User: How does a small helical binder grip a surface where aromatic and other nonpolar side chains lie among arginines and glycine-rich loops? The target is the PadR N-terminal domain of a transcription regulator from Gemmatimonadota.

Target sequence: MRQTAMKSHWFHILLSLADSDLHGTAIMEEVLDRTDRQLRLWPGKLYGALREMTDAGLIGEVAAPDGAPTEGGKRRFYSITREGRMELAEEVERLATIVRIAEAKGAGPRTA

Starting minibinder: SEKEFLKFLSEAFDAFSDAMDVIEDGIEKFGDVSKEIRDIAEAKMNELDELGEQGASEEELRKRYREFFRELAQ

The predicted pose of the binder on its target:
């Protein structure tokens, strides 16, 4: 069940898609906000990641939400797949294990 | 201004994605030439990402993205 760390930007993209199909704008904005401005998904990096994750079967491109017009021309939405959810869950579990270990060593988020 | 810049980057991402769809369509019809164009376009986008990561101003990045898309449209 343990595996090497998922690429940080892949993890954040999957996390953003876990509960909503999102356009690239929403993904960029949410990841920037979630990481307190530490991770900006530049257009090339986002495109490459989405292409690679699609090729790996973790996400898929879907049509814009039913009946809603999209602003600024063609809008691309992305949806997490079942395989993507499984990979995301495995990474969350890996991180949870690390947090438990840190807490056992007295190095957790609350040191008091 | 951050919100305006994020909107600009998102528009660049959308425009690039649309261009890549056109190029991919051309790969089915024209083979190796379209693959080379795709590879060049991806490399140039990565160069723009690097300029932004290295701290290039928003004004310079807007200029560079506009130049890139103009060149891509031929």
């Amino acid at each position: 069940m343990r595996q090497t760390a998922m690429k940080s930007h892949w993890f954040h993209i999957l996390l953003s898609l876990a509960d909503s199909d999102l356009h690239g704008t929403a993904i960029m904005e949410e990841v920037l906000d979630r990481t307190d401005r530490q991770l900006r998904l530049w257009p090339g990096k986002l495109y490459g990641a989405l292409r690679e994750m699609t090729d790996a079967g973790l996400i898929g491109e879907v049509a814009a939400p039913d009946g809603a017009p999209t602003e600024g021309g063609k809008r691309r939405f992305y949806s997490i797949t079942r395989e993507g959810r499984m990979e995301l869950a495995e990474e969350v579990e890996r991180l949870a294990t690390i947090v438990r270990i840190a807490e056992a060593k007295g190095a957790g988020p609350r040191t008091a | 201004s951050e919100k305006e810049f994020l909107k600009f980057l998102s528009e660049a991402f959308d425009a690039f994605s649309d261009a890549m769809d056109v190029i991919e369509d051309g790969i089915e019809k024209f083979g190796d030439v379209s693959k080379e164009i795709r590879d060049i376009a991806e490399a140039k986008m990565n160069e723009l990402d690097e300029l932004g990561e290295q701290g290039a101003s928003e004004e310079e990045l807007r200029k560079r993205y506009r130049e890139f898309f103009r060149e891509l449209a031929q």

Model: It has to cover the nonpolar groups without leaving polar ones stranded away from water. The binder has three helices, with the first making most of the contact. All structures and binding changes here are computed, not measured in the lab. Each mutant is compared with the parent, the best design so far.

User: Binder L9, in the first helix, rests against target W42 and P43. What does L9F do?

Model: It ranks worse. Phenylalanine keeps both contacts and reaches target M28, but binder F5 loses its contact with W42. The larger ring may crowd its neighbor.

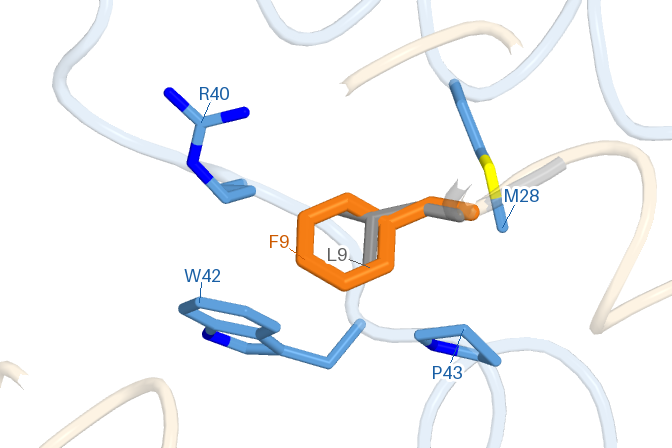
L9F beside target M28, R40, W42 and P43, with the old side chain gray, the new one orange and target residues blue. Dashes in these pictures mark polar contacts in a single prediction; some don't hold up in repeat predictions, and the text doesn't count them.

User: On the same helix, F13 sits among target G24, M28, P43, L46, Y47 and L50. What about F13D?

Model: It is predicted to be severely damaging, and no reliable binding arrangement emerges. Aspartate would probably leave this nonpolar pocket underfilled and bury a charge in it.

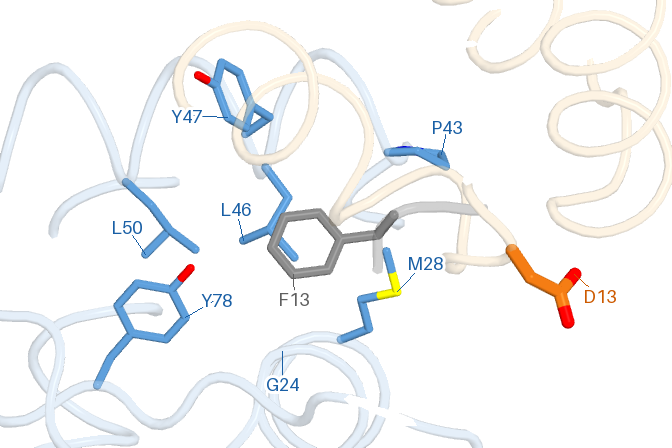
F13D overlaid on the parent's pose, with target M28, P43, L46, Y47 and L50.

User: And L9V/D14P? L9 touches target W42 and P43, while D14 hydrogen-bonds to target H23.

Model: The pair ranks worse. Neither new residue holds a lasting contact, the binder shifts, and its E2, F5 and L6 lose interactions. Valine has less reach and proline may distort the first helix, but their effects cannot be separated.

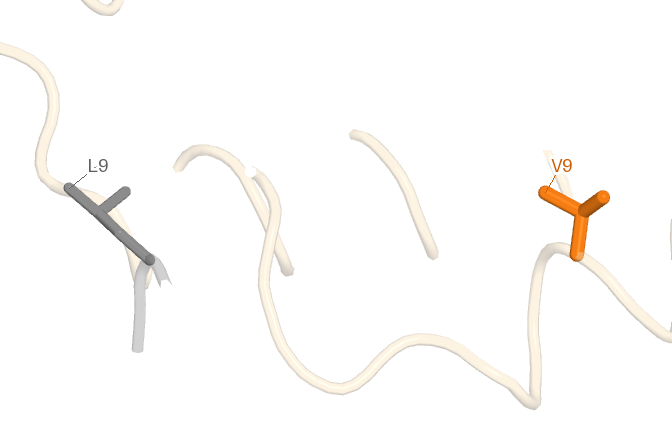
L9V with the parent overlaid on the mutant's pose, and no target residue near enough to draw.

User: How does F13P fare, in the pocket lined by target L46, Y47 and L50?

Model: Far worse than the parent, with no dependable placement on the target. Proline disrupts helices, but like aspartate it also removes the large ring, which is likely the shared problem.

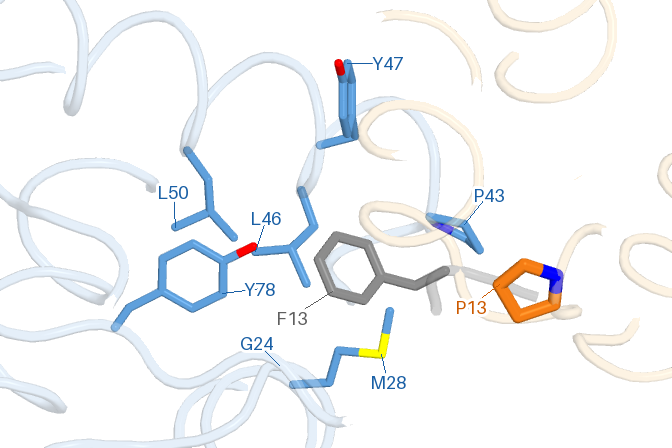
F13P overlaid on the parent's pose, with target M28, P43, L46, Y47 and L50.

User: In the second helix, E53 hydrogen-bonds to target W42. What happens with E53Q?

Model: The substitution is predicted to be neutral. Glutamine keeps the hydrogen bond, so the negative charge appears dispensable.

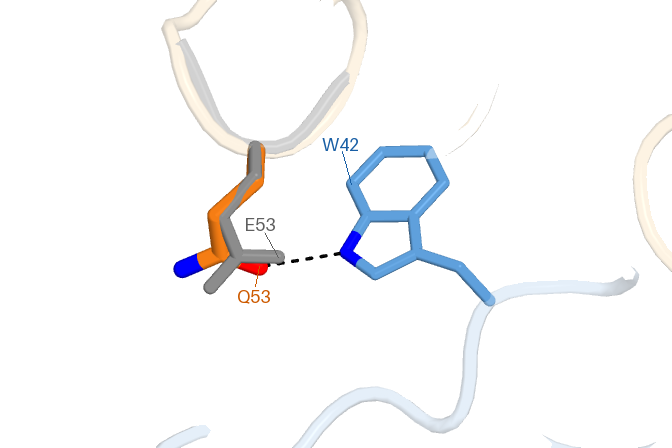
E53Q next to target W42.

User: Take L9V/E24F. L9 lies on target W42 and P43, and binder E24, in the first helix, only grazes target R51.

Model: This combination is predicted to be deleterious. V9 touches target M28, W42 and P43, while F24 finds no stable partner. Both valine mutants rank worse, suggesting that leucine fits better, though each carries a second substitution that could be responsible.

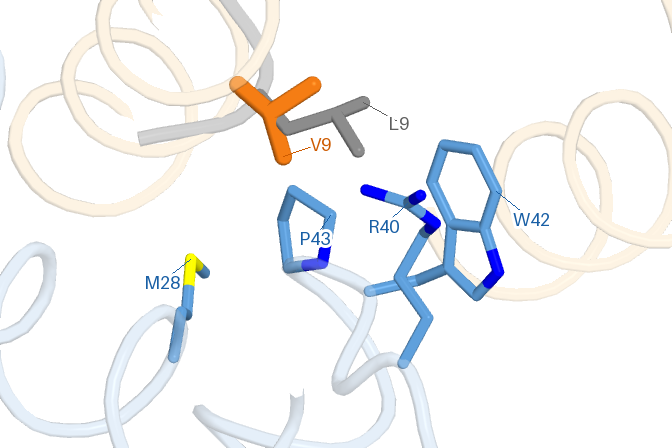
L9V with target M28, R40, W42 and P43.

User: Y65, in the third helix, leans on target P43. What is the prediction for Y65M?

Model: It ranks about level with the parent. Methionine only brushes P43, while binder L9 picks up target M28. The tyrosine contact seems to contribute little.

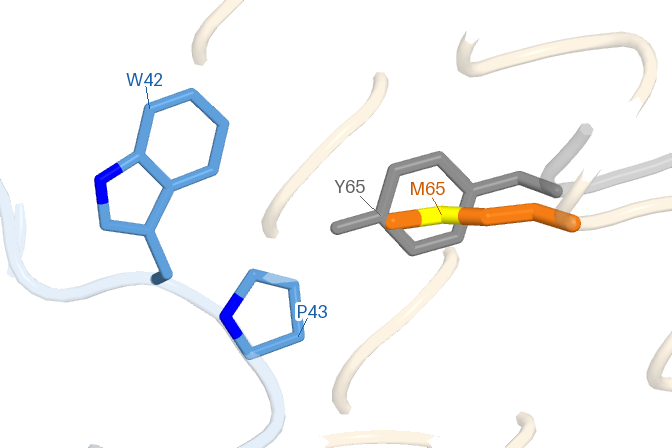
Y65M near target W42 and P43.

User: Its helix neighbor L61 lies against target W42. What about L61K?

Model: That mutant ranks far worse. Lysine still touches W42, so the contacts alone do not explain the drop. A charge may be costly in this nonpolar spot, or it may disturb the packing of the binder's helices.

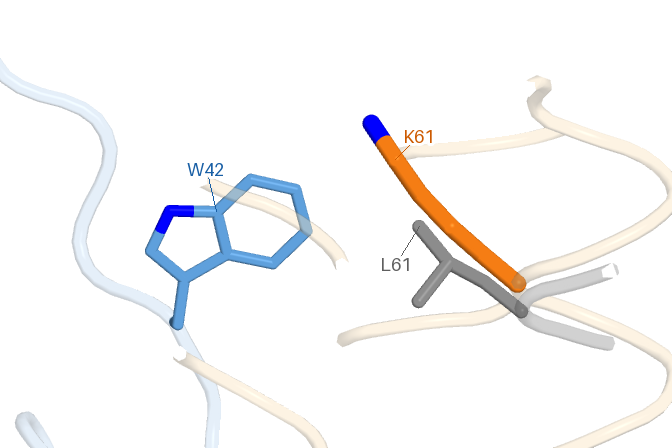
L61K beside target W42.

User: Binder E42, in the second helix, forms a salt bridge with target R51. What does E42M do?

Model: It is predicted to be beneficial and becomes the parent. Methionine gives up the salt bridge and settles against target G44 and Y47. Binder D18 also pairs with target R75, and binder R38 is no longer close to the like-charged R51. Covering the tyrosine and the exposed glycine backbone is plausibly worth more than a salt bridge competing with water.

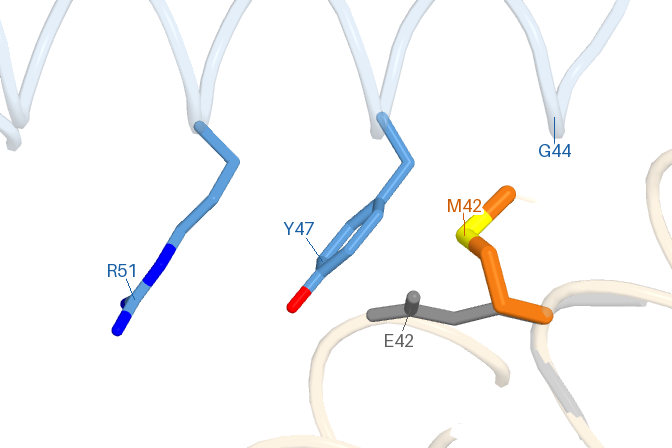
E42M with target G44, Y47 and R51.

User: On that parent, consider E24D/F69L. Binder E24 hardly reaches target R51, and F69, in the third helix, has no lasting target contact.

Model: The mutant ranks better, so both substitutions are carried forward. D24 forms a salt bridge with R51, while L69 stays off the target. Binder E2 and L6 now touch target L32, although L6 leaves target M28. The shorter acid may be better placed for the arginine, but L69 could act through the binder's core, so neither earns the credit alone.

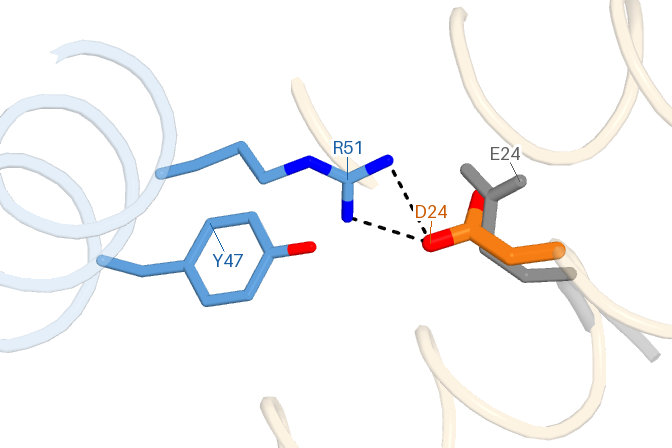
E24D near target Y47 and R51.

User: What if E53, hydrogen-bonded to target W42, is changed by E53I?

Model: The ranking is essentially unchanged. Isoleucine lies against the tryptophan in place of the hydrogen bond. Together with E53Q, this suggests that either polar or nonpolar contact serves here.

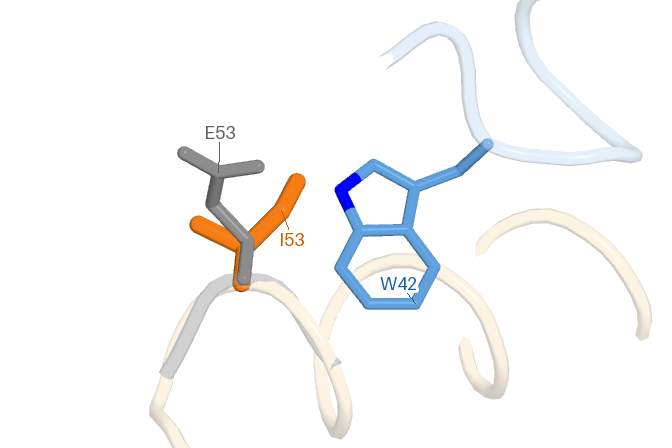
E53I next to target W42.

User: M20, in the first helix, rests on target Y47. How does M20Q compare?

Model: It ranks worse. Glutamine still touches Y47, but binder S10 and E11 lose their hydrogen bonds to the backbone of target G73 and G72. An amide is probably a poorer cover for the ring than methionine, though the link to those distant losses is unclear.

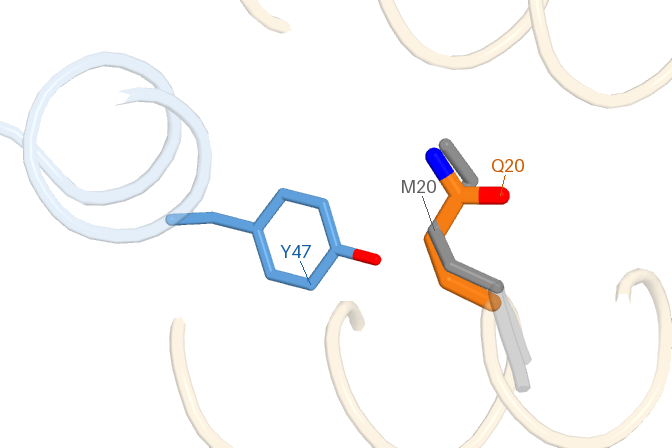
M20Q beside target Y47.

User: A12, also in the first helix, touches target P43. And A12K?

Model: It is predicted to be tolerated. Lysine makes no consistent target contact, and binder D14 loses a backbone hydrogen bond to target R75. Position 12 probably lies at the rim, where a long charged chain can reach water.

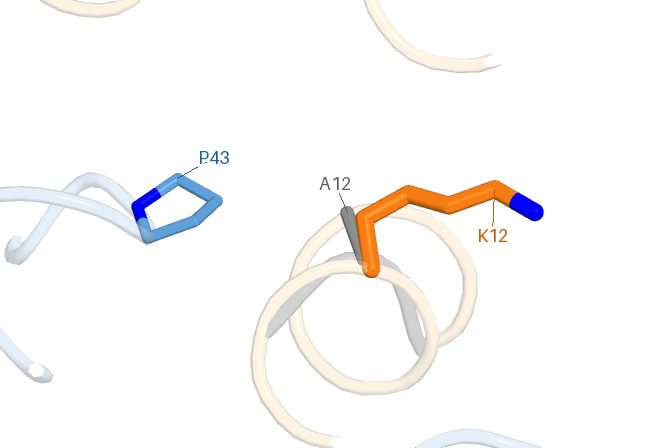
A12K near target P43.

User: What about E11N/F16M in that helix? E11 touches target G72 and hydrogen-bonds to its backbone, and F16 lies on target Y47.

Model: Together they are predicted to be strongly deleterious. N11 only skims target R75, M16 touches target P43 in place of Y47, and binder E2 and L6 lose target L32. The lost loop bond, the lost aromatic packing, or both could account for it.

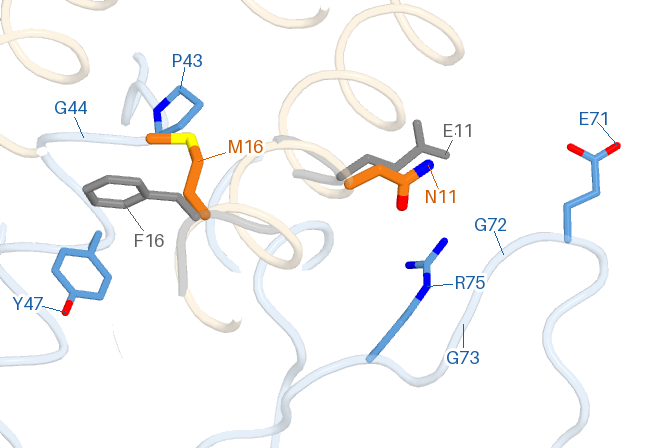
E11N/F16M with target P43, Y47, G72, G73 and R75.

User: Binder S10 nestles against target T25 and G73, hydrogen-bonding to both backbones and to the threonine side chain. What does S10Q do?

Model: It ranks much like the parent. Glutamine loses G73 but still touches T25 and bonds to its backbone. Binder E2 loses its salt bridge with target R37, while binder L9 gains target R40. The remaining hydrogen bond may be enough.

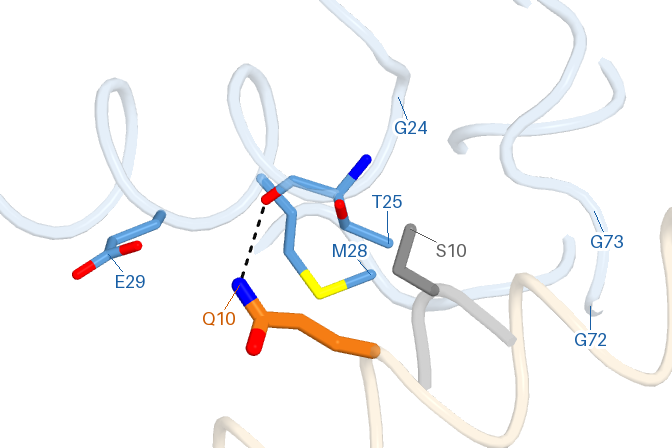
S10Q with target T25, M28, G72 and G73.

User: And S10L, replacing that same serine between target T25 and G73?

Model: Leucine ranks worse. It contacts target T25 and M28 but makes no hydrogen bonds. The surrounding changes resemble those with glutamine, which points to the missing bond to the T25 backbone as the likely difference.

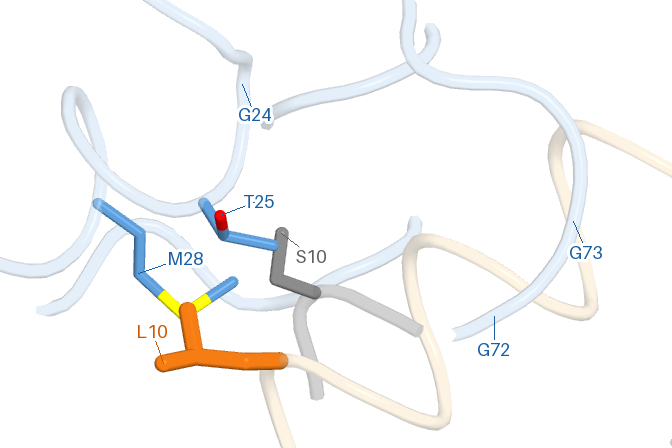
S10L with target T25, M28, G72 and G73.

User: Which design comes out best overall?

Model: The one carrying E24D/E42M/F69L. It ranks far better than the start, and its interface is predicted with confidence.

Final sequence: SEKEFLKFLSEAFDAFSDAMDVIDDGIEKFGDVSKEIRDIAMAKMNELDELGEQGASEEELRKRYREFLRELAQ

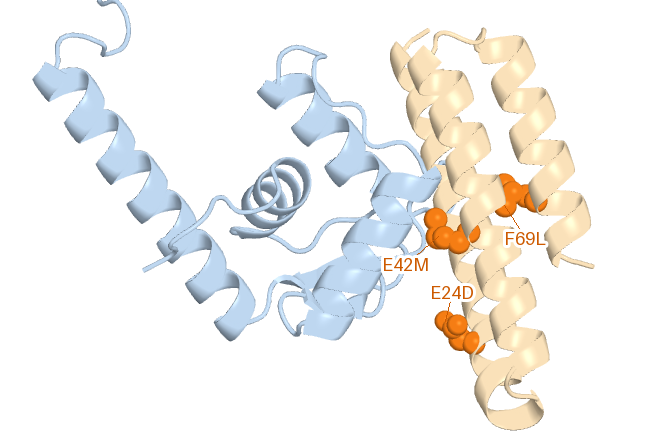
The final complex, with the target pale blue, the binder pale orange and side chains that differ from the start as orange spheres.

User: What does this target want from a binder?

Model: The predictions favor a nonpolar center. Binder F13 supplies a large ring for the pocket formed by target P43, L46, Y47, L50 and Y78. Leucines at binder positions 9 and 61 suit target W42. Methionines at binder positions 20 and 42 cover target Y47, as does binder F16, although it is changed only in a pair.

Around that center, they favor polar partners. Binder position 10 appears to need a side chain that can hydrogen-bond to the target T25 backbone. In the final model, binder E11 and D14 bond to the target's G72 to R75 loop, D18 and D21 pair with target R76, and D24 with target R51, though their individual worth is unresolved. Binder positions 12, 53 and 65 accept the substitutions tried.

The predictions argue against removing the ring at binder position 13, placing lysine at 61, putting an amide at 20 or leucine at 10, and enlarging L9. Shrinking L9 and putting proline at 14 are also suspect, with less certainty.